# Recognizing a helical surface on a DHHA1 domain-containing protein

A helical surface that mixes small nonpolar side chains with long charged ones poses two problems for a binder. The nonpolar patches must be covered closely enough to displace water, and any polar group buried along the way needs a partner. Here a nanobody was modeled against such a site on a bacterial DHHA1 domain-containing protein. All structures and binding effects described are computed inferences, not observations.

Target sequence: MGILTDTGGFRFANTTPRVLQVAGALLERGVDPESIYESVYASAPEGRVRLTAEVLGTLVVEPERGLAWVTVPPDALQRHRATADDLDGIVEYPRSIAGVRLALLFRQLANGKVKVSFRSLGDVDVAELAHRFGGGGHRKAAGASLEGTLAEAQAQVLAAARQYLNGR

Starting nanobody: QVQLQESGGGLVQAGGSLRLSCAASGTISDVIFSGWYRQAPGKQREWVAGIDSDDRTTYADFVKGRFTISRDNAKNTVFLQMNSLKPEDTAVYYCNRRYVGLPVSREPWGKGTQVTVSS

Here is the predicted structure of the unmutated complex.
Amino acid sequence: MGILTDTGGFRFANTTPRVLQVAGALLERGVDPESIYESVYASAPEGRVRLTAEVLGTLVVEPERGLAWVTVPPDALQRHRATADDLDGIVEYPRSIAGVRLALLFRQLANGKVKVSFRSLGDVDVAELAHRFGGGGHRKAAGASLEGTLAEAQAQVLAAARQYLNGR
Amino acid sequence: QVQLQESGGGLVQAGGSLRLSCAASGTISDVIFSGWYRQAPGKQREWVAGIDSDDRTTYADFVKGRFTISRDNAKNTVFLQMNSLKPEDTAVYYCNRRYVGLPVSREPWGKGTQVTVSS
């Protein structure tokens, strides 16, 4: 029961009902709540941690606009023996920077397109911005895939993002 | 309706220079981004350079400081200065623009301007 009252345990349980079911069964069998927490939260493959560090090392911030972005370097997934799922949540780091209203993650896909992940805070509607590029999603979390090289996609999307934020 | 017209192409020897122009006519304000592209025979169209409304410029790696994009807002014109030309720069060159408030669309490409670099 202690793990359910800890901030991390409750948030984790709310986002994955299956994990809550497993955690409940383990508690009934007498498994230590801290051991459950460590098994669920405090364990990530080394490759995911190193991938996260490398991607965050590409961070660019334009503080006057509240804009930040990161880029997945070429072959980064392969070099860290990671998958695309290991990129989930990385864009939340630049979004969490004080004063940032819009955060982006750019990745070149194997099919020649560039994937852009959009995250926002406040009144920035990233679904609207993503729609300009044929994408979509929710008001705070959206995505798009663009033709062309990473450099071209970044230039176009950043130009649109800057224009959008200037109108605020 | 916006119309784009490229000009300034031609035949030049390797090492030479050309200046391309892209004039826009019609009435759409608030250009977000202008770009130059090229397409050699049998190849995919590829991005060359871009300039945004704040005059930030970006370039494809293969130009390596040989090309310079610029614009003249008074004339609604974007330029591509091409120096130290190589035979592999031979292509039809196209310009493209993006505007504030337009929906996702595939804008028509102009006819382009031929650049031929002889060895």
């Amino acid at each position: 029961m202690g793990i359910l009252t800890d901030t991390g345990g409750f948030r984790f349980a709310n986002t994955t009902p299956r994990v809550l079911q497993v955690a409940g069964a383990l508690l009934e069998r007498g498994v230590d709540p801290e051991s459950i927490y460590e098994s669920v939260y405090a364990s990530a493959p080394e490759g995911r941690v190193r991938l996260t560090a490398e991607v965050l090392g590409t961070l660019v911030v334009e503080p006057e606009r509240g804009l930040a972005w990161v880029t997945v370097p070429p072959d980064a997934l392969q070099r860290h023996r990671a998958t695309a799922d290991d990129l989930d949540g990385i864009v939340e780091y630049p979004r969490s920077i004080a004063g940032v209203r819009l955060a982006l993650l750019f990745r070149q896909l194997a099919n020649g397109k560039v994937k852009v992940s959009f995250r926002s805070l406040g009144d920035v509607d990233v679904a609207e911005l993503a729609h300009r590029f044929g994408g979509g999603g929710h008001r705070k979390a959206a995505g798009a895939s663009l033709e062309g090289t990473l450099a071209e996609a970044q230039a176009q999307v950043l130009a649109a993002a800057r224009q959008y934020l200037n109108g605020r | 309706q916006v119309q784009l017209q490229e000009s300034g192409g031609g035949l030049v020897q390797a090492g030479g220079s050309l200046r391309l122009s892209c004039a826009a006519s019609g009435t759409i304000s608030d250009v977000i981004f202008s770009g130059w592209y090229r397409q050699a025979p049998g190849k995919q169209r590829e991005w060359v350079a871009g300039i945004d409304s704040d005059d930030r410029t970006t370039y494809a790696d293969f130009v390596k400081g040989r090309f310079t994009i610029s614009r003249d807002n008074a004339k609604n014109t974007v330029f591509l200065q091409m120096n130290s030309l190589k035979p592999e720069d031979t292509a039809v060159y196209y310009c493209n623009r993006r505007y504030v408030g337009l929906p996702v669309s595939r804008e028509p490409w102009g006819k382009g301007t031929q650049v031929t670099v002889s060895s």

Residues are numbered sequentially along each chain, without an antibody numbering scheme.

At the outset, the binder's CDR1 residues I32 and F33 lay over the target helix bearing A155, Q156, A159 and A160, while framework residues Y37 and W47 met it around A151 and E152. CDR2 faced the target's R65 and R162, and CDR3 reached its F133, Q156 and Q163. Each mutant was built from, and compared with, the running best.

## 1. Mutant F33R

Modeling suggested that, upon F33R in CDR1, the binder lost much of its affinity. The phenylalanine had covered the target's A155, Q156 and A159, and with arginine no reliable binding geometry emerged. This uncharged patch probably offered nothing to repay the cost of burying a charge.

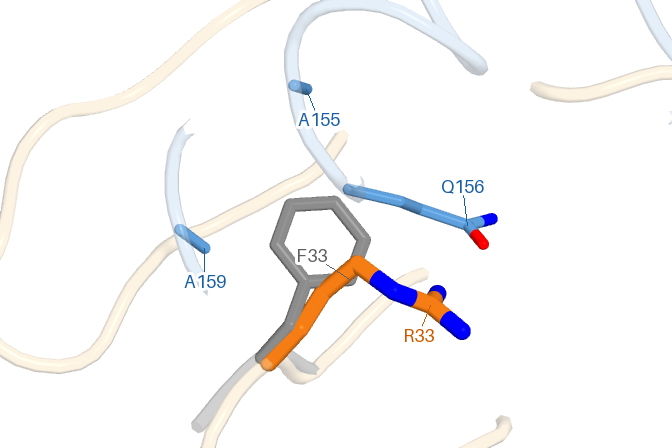
F33R laid onto the earlier pose beside target A155, Q156 and A159, with the old side chain gray, the new one orange and target residues blue. Only one of the repeated predictions is pictured each time, with dashes for its possible hydrogen bonds; only those that persist from model to model count as bonds in the text.

## 2. Mutant R56E

With R56E applied to CDR2, predicted binding fell sharply. The binder's R56 had rested against the target's R162, close to the positive charges of both R162 and R65, so an acid might have seemed a natural fit. Yet the mutant could not be placed with confidence. Glutamate may have crowded negative charge between the binder's D52 and D54 and the target's nearby E62.

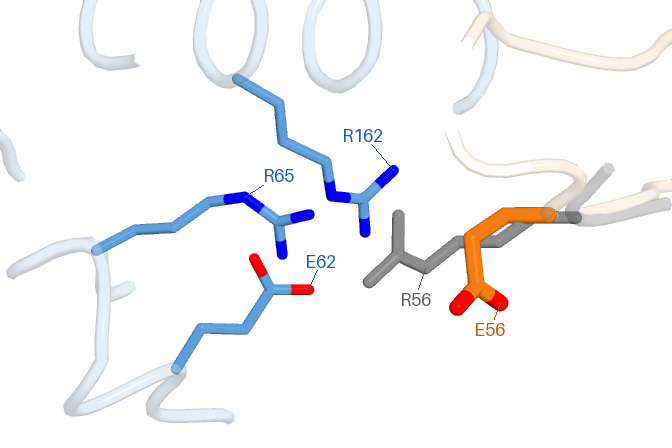
R56E with target E62, R65 and R162.

## 3. Mutant D54E

The D54E variant brought neither gain nor loss in predicted binding, and was not kept. This CDR2 aspartate had formed a salt bridge with the target's R65. Glutamate, one methylene longer, preserved it and added a hydrogen bond to the target's N166. An exposed hydrogen bond often yields little, because it replaces one made with water.

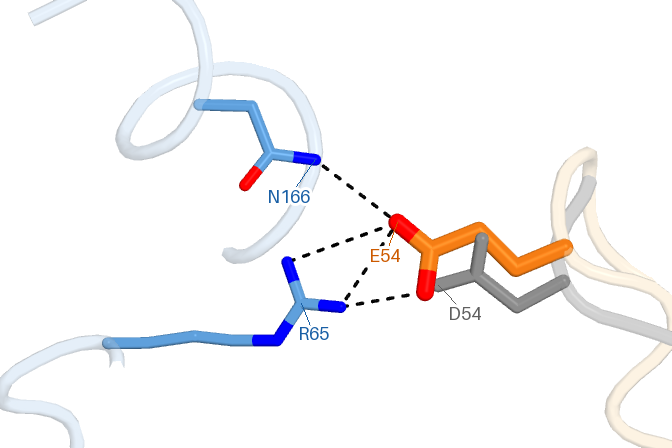
D54E with target R65 and N166.

## 4. Mutant T58A

In the model, the binder gained affinity upon T58A in CDR2, and this mutant became the running best. Threonine had pressed against the target's A155, whereas alanine only grazed it. Reduced contact does not itself explain a gain, but removing a branched, hydroxyl-bearing side chain may have eased the fit against the helix.

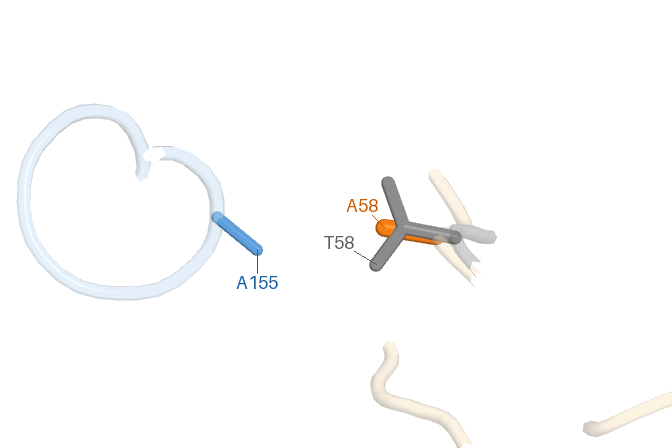
T58A with target A155.

## 5. Mutant R98W

When R98W was introduced into CDR3, computed binding dropped steeply. The arginine, hydrogen-bonded to the target's Q156 in the starting design, only brushed it in the running best. Tryptophan left the complex without a dependable arrangement, perhaps because a rigid double ring could not fit where a flexible chain had.

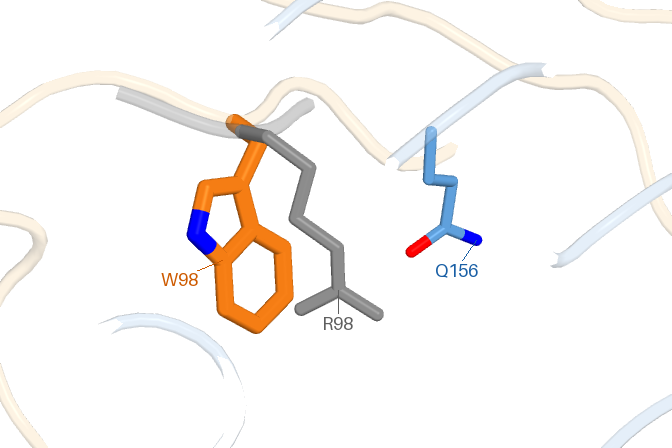
R98W laid onto the earlier pose near target Q156.

## 6. Mutant D54W

The D54W variant was predicted to bind worse and was dropped. The CDR2 salt bridge to the target's R65 disappeared, and the indole lay instead against its R162, Q163 and N166. Broader contact with these polar side chains apparently did not compensate for the lost charge pair.

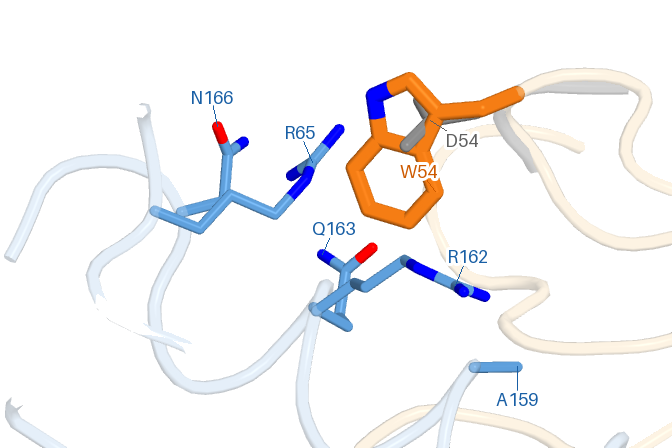
D54W among target R65, A159, R162, Q163 and N166.

## 7. Mutant D54R

Modeling suggested that D54R cost the binder a large part of its affinity. The acid that had paired with the target's R65 became a base, and no convincing complex was found. Repulsion from R65 and the neighboring R162 was a likely contributor.

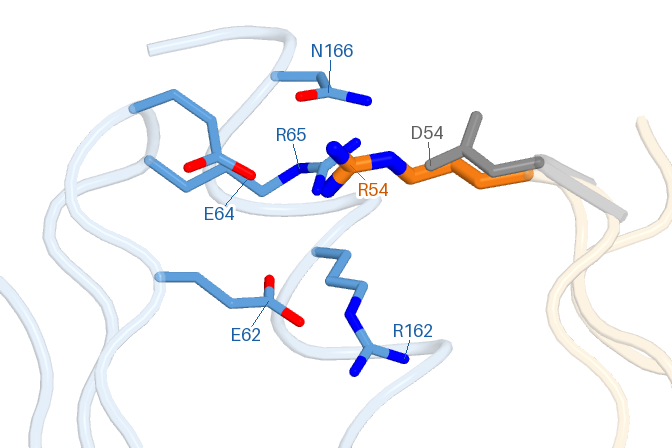
D54R laid onto the earlier pose near target E62, E64, R65, R162 and N166.

## 8. Mutant F33Y+D54E

With F33Y+D54E applied, predicted binding rose, and both edits entered the running best alongside T58A. In CDR1, tyrosine covered the target's A155, Q156 and A159 as phenylalanine had. In CDR2, glutamate kept the salt bridge to the target's R65 and again reached N166.

D54E alone had been neutral, which might point to the tyrosine. That comparison preceded T58A, however, and F33Y was never tried alone, so the gain could be assigned only to the pair.

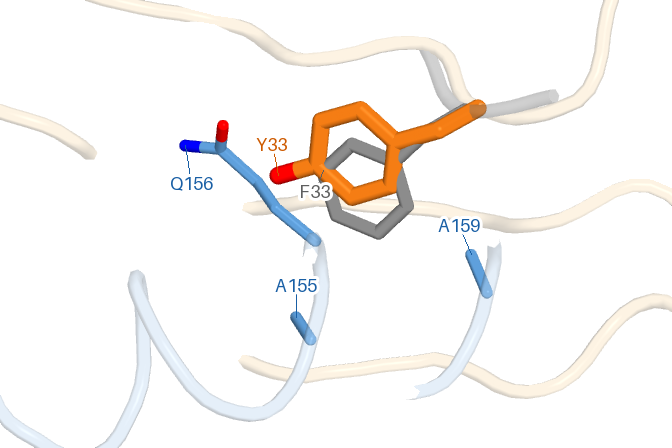
The F33Y edit with target A155, Q156 and A159.

## 9. Mutant E54Y

The E54Y variant was discarded, with far weaker predicted binding. Glutamate had engaged the target's R65 and N166, while the tyrosine mutant had no well-defined placement. A phenol can form hydrogen bonds but is normally uncharged, so this result again suggested a need for an acid here. The contacts did not explain why tyrosine cost more than tryptophan had.

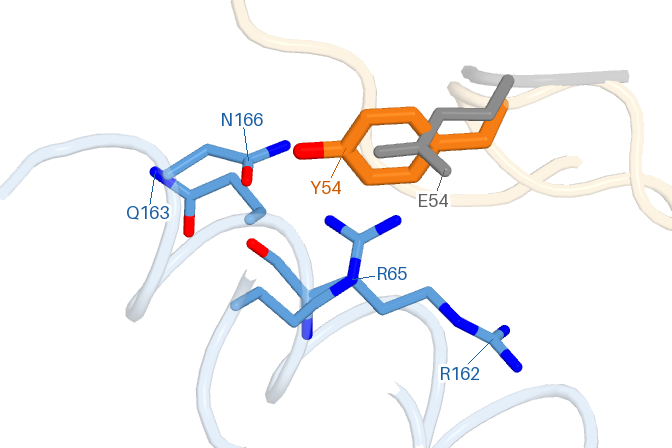
E54Y laid onto the earlier pose near target R65, R162, Q163 and N166.

## 10. Mutant Y59F

According to the model, the binder retained its affinity upon Y59F, and the running best stood. This CDR2 tyrosine had only skimmed the target's A151, and phenylalanine made no persistent contact. The hydroxyl seemed to contribute little at the edge of the interface.

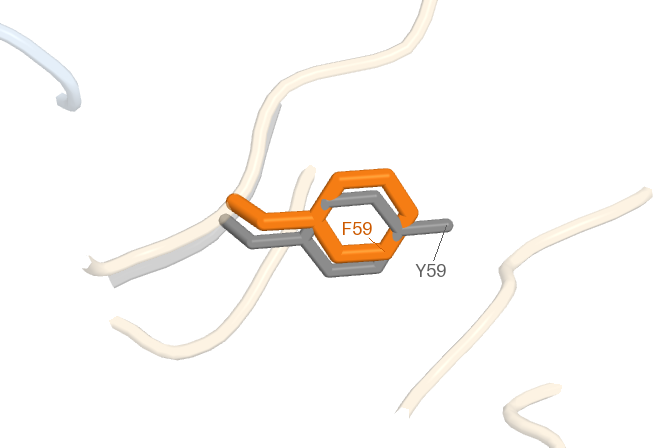
Y59F, with no target residue close enough to be drawn.

## 11. Mutant R98N

When R98N was made in CDR3, computed binding went up, and the edit joined the running best. Arginine had by then been both hydrogen-bonded to and resting against the target's Q156. Asparagine kept the hydrogen bond with much less bulk, and elsewhere the binder's R106 gained a salt bridge to the target's E152.

The benefit may therefore have been partly indirect, with a smaller, neutral residue letting another arginine approach that acid. A preference for compactness would also fit the loss predicted for tryptophan.

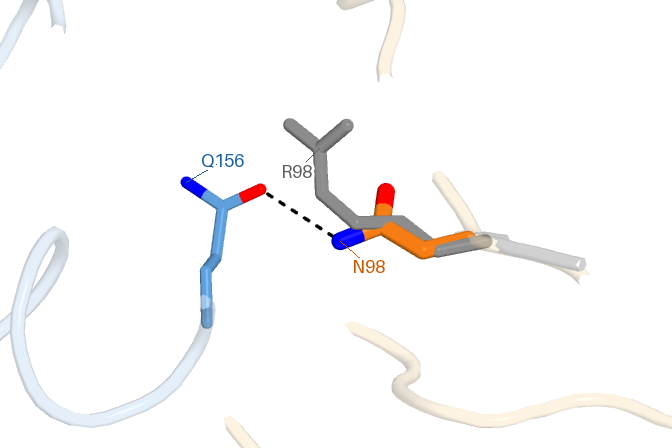
R98N with target Q156.

## 12. Mutant Y33R

The Y33R variant was rejected as a much weaker predicted binder. Tyrosine had covered the target's A155, Q156 and A159, but the mutant adopted a different pose. Its arginine lay against the target's terminal R168, hydrogen-bonded to that residue's backbone and close to the like charge of the target's R101. These contacts belonged to a displaced binder, again suggesting that the original patch accommodated a charge poorly.

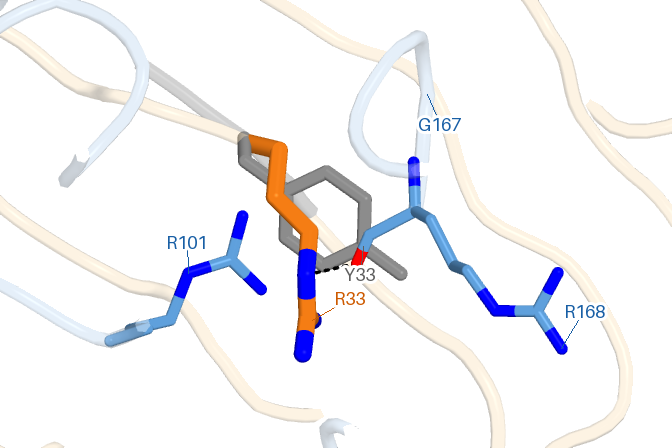
Y33R near target R101, G167 and R168, with the old binder laid onto the new pose.

## 13. Mutant Y33N

Modeling indicated that the binder lost affinity heavily upon Y33N. With the CDR1 ring gone from the target's A155, Q156 and A159, no trustworthy pose remained. Asparagine is neutral, so charge could not be the whole difficulty at this position. The broad aromatic surface itself was probably needed.

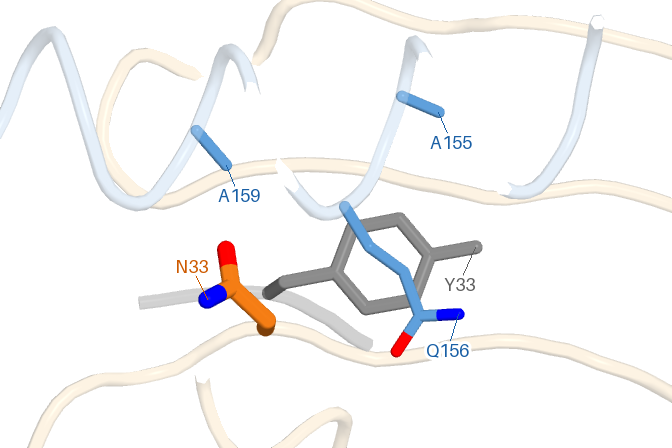
Y33N laid onto the earlier pose beside target A155, Q156 and A159.

## 14. Mutant P103Q

With P103Q applied to CDR3, expected binding fell greatly. Proline had made only glancing contact with the target's R132, yet the glutamine mutant could not be docked reliably. So light a contact did not account for the loss. Proline restricts the backbone, and it may have shaped the loop that presented the binder's V104 to the target's F133.

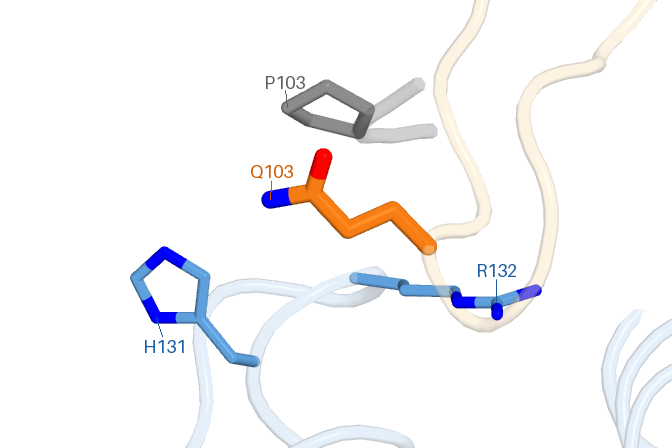
P103Q laid onto the earlier pose near target H131 and R132.

## 15. Mutant I32L+Y33D

The I32L+Y33D variant was set aside, its predicted binding far poorer. In CDR1, I32 had rested against the target's A159 and Q163, and Y33 against A155, Q156 and A159. The double mutant gave no credible complex. Replacing the ring with a small acid fitted the pattern of earlier losses at position 33, but the effect of leucine could not be separated out.

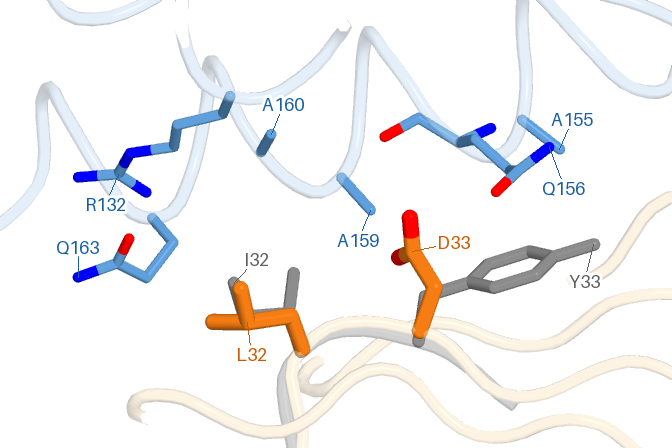
I32L+Y33D laid onto the earlier pose near target R132, A155, Q156, A159, A160 and Q163.

## 16. Mutant D52V+R56W

The model suggested that, upon D52V+R56W in CDR2, the binder lost much of its affinity. D52 had touched the target's A159 and formed a salt bridge with R162. R56, though still near the target's R65 and R162, was now paired with its E62. The mutant had no secure pose, plausibly because hydrophobic side chains left these target charges unpartnered. Neither edit could be blamed alone.

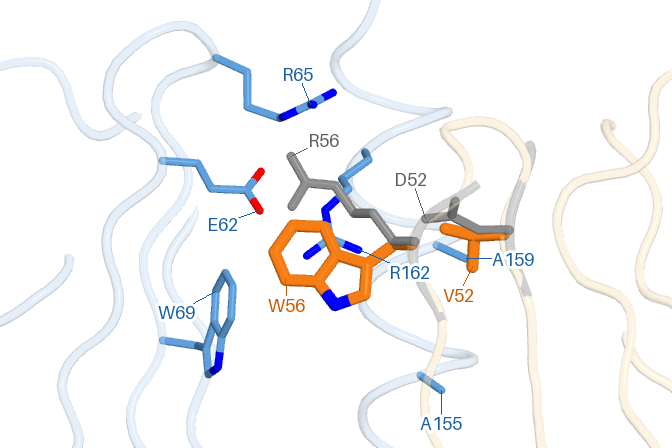
D52V+R56W laid onto the earlier pose near target E62, R65, W69, A155, A159 and R162.

## 17. Mutant V100Y

When V100Y was introduced into CDR3, predicted binding declined sharply. Valine had sat against the target's Q163, whereas tyrosine held no steady contact. The pose shifted, parting the binder's I32 from the target's A159 and breaking the hydrogen bond from E54 to the target's N166. The ring was probably too large for the space, with consequences that reached both other loops.

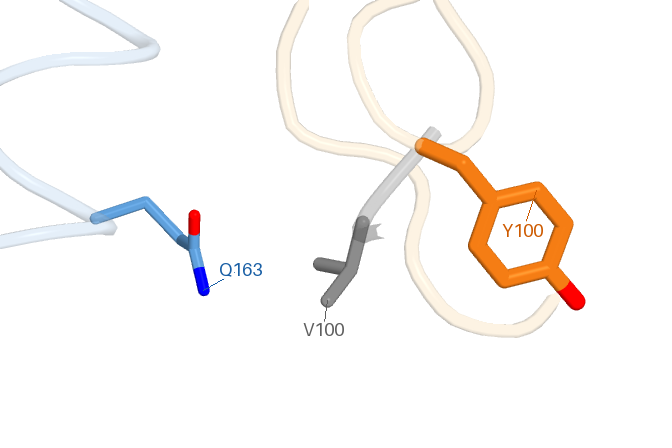
V100Y with target Q163.

## 18. Mutant Y33K+D52S

The Y33K+D52S variant was dropped, with far lower computed affinity. It removed both the CDR1 ring over the target's A155, Q156 and A159 and the CDR2 salt bridge to its R162, and no dependable pose was found. Either change might have sufficed, and their shares were not resolved.

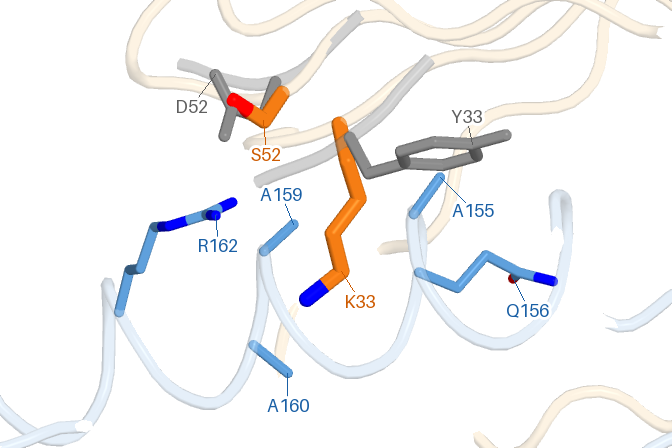
Y33K+D52S laid onto the earlier pose near target A155, Q156, A159, A160 and R162.

## What the target wants from a binder

The best design overall was mutant 11, carrying F33Y+D54E+T58A+R98N. It was predicted to bind far better than the starting nanobody, through a confidently modeled interface.

Final nanobody: QVQLQESGGGLVQAGGSLRLSCAASGTISDVIYSGWYRQAPGKQREWVAGIDSEDRTAYADFVKGRFTISRDNAKNTVFLQMNSLKPEDTAVYYCNRNYVGLPVSREPWGKGTQVTVSS

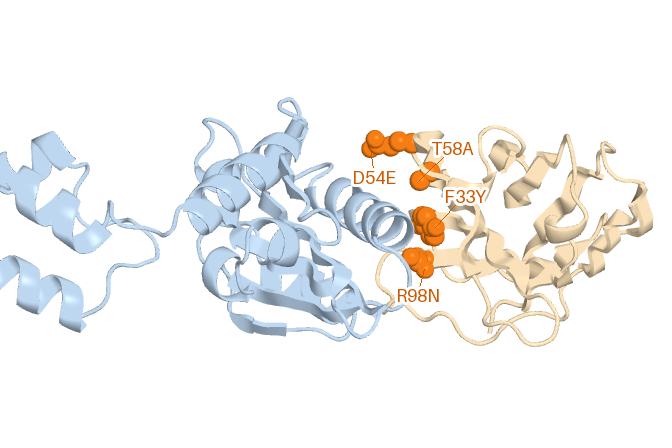
The final complex, with the target pale blue, the binder pale orange and side chains that differ from the start as orange spheres.

At the center of the site, the predictions favored an aromatic ring at binder position 33, covering the target's A155, Q156 and A159. Compact residues suited the surrounding positions: alanine at 58 near A155, asparagine at 98 to hydrogen-bond with Q156, and valine at 100 against Q163.

At the charged rim, they favored an acid at binder position 54 for the target's R65, and keeping R56 near its E62. The binder's D52 paired with the target's R162, although it was never edited alone. Contacts from the binder's I32, Y37, W47, V104 and R106 completed the interface, but their individual importance was not isolated.

The predictions argued against charged or small polar residues at binder position 33, aromatic or basic residues at 54, an acid at 56, and large rings at 98 or 100. They also favored retaining P103 despite its slight contact. Overall, they favored close fit and matched charges over added bulk.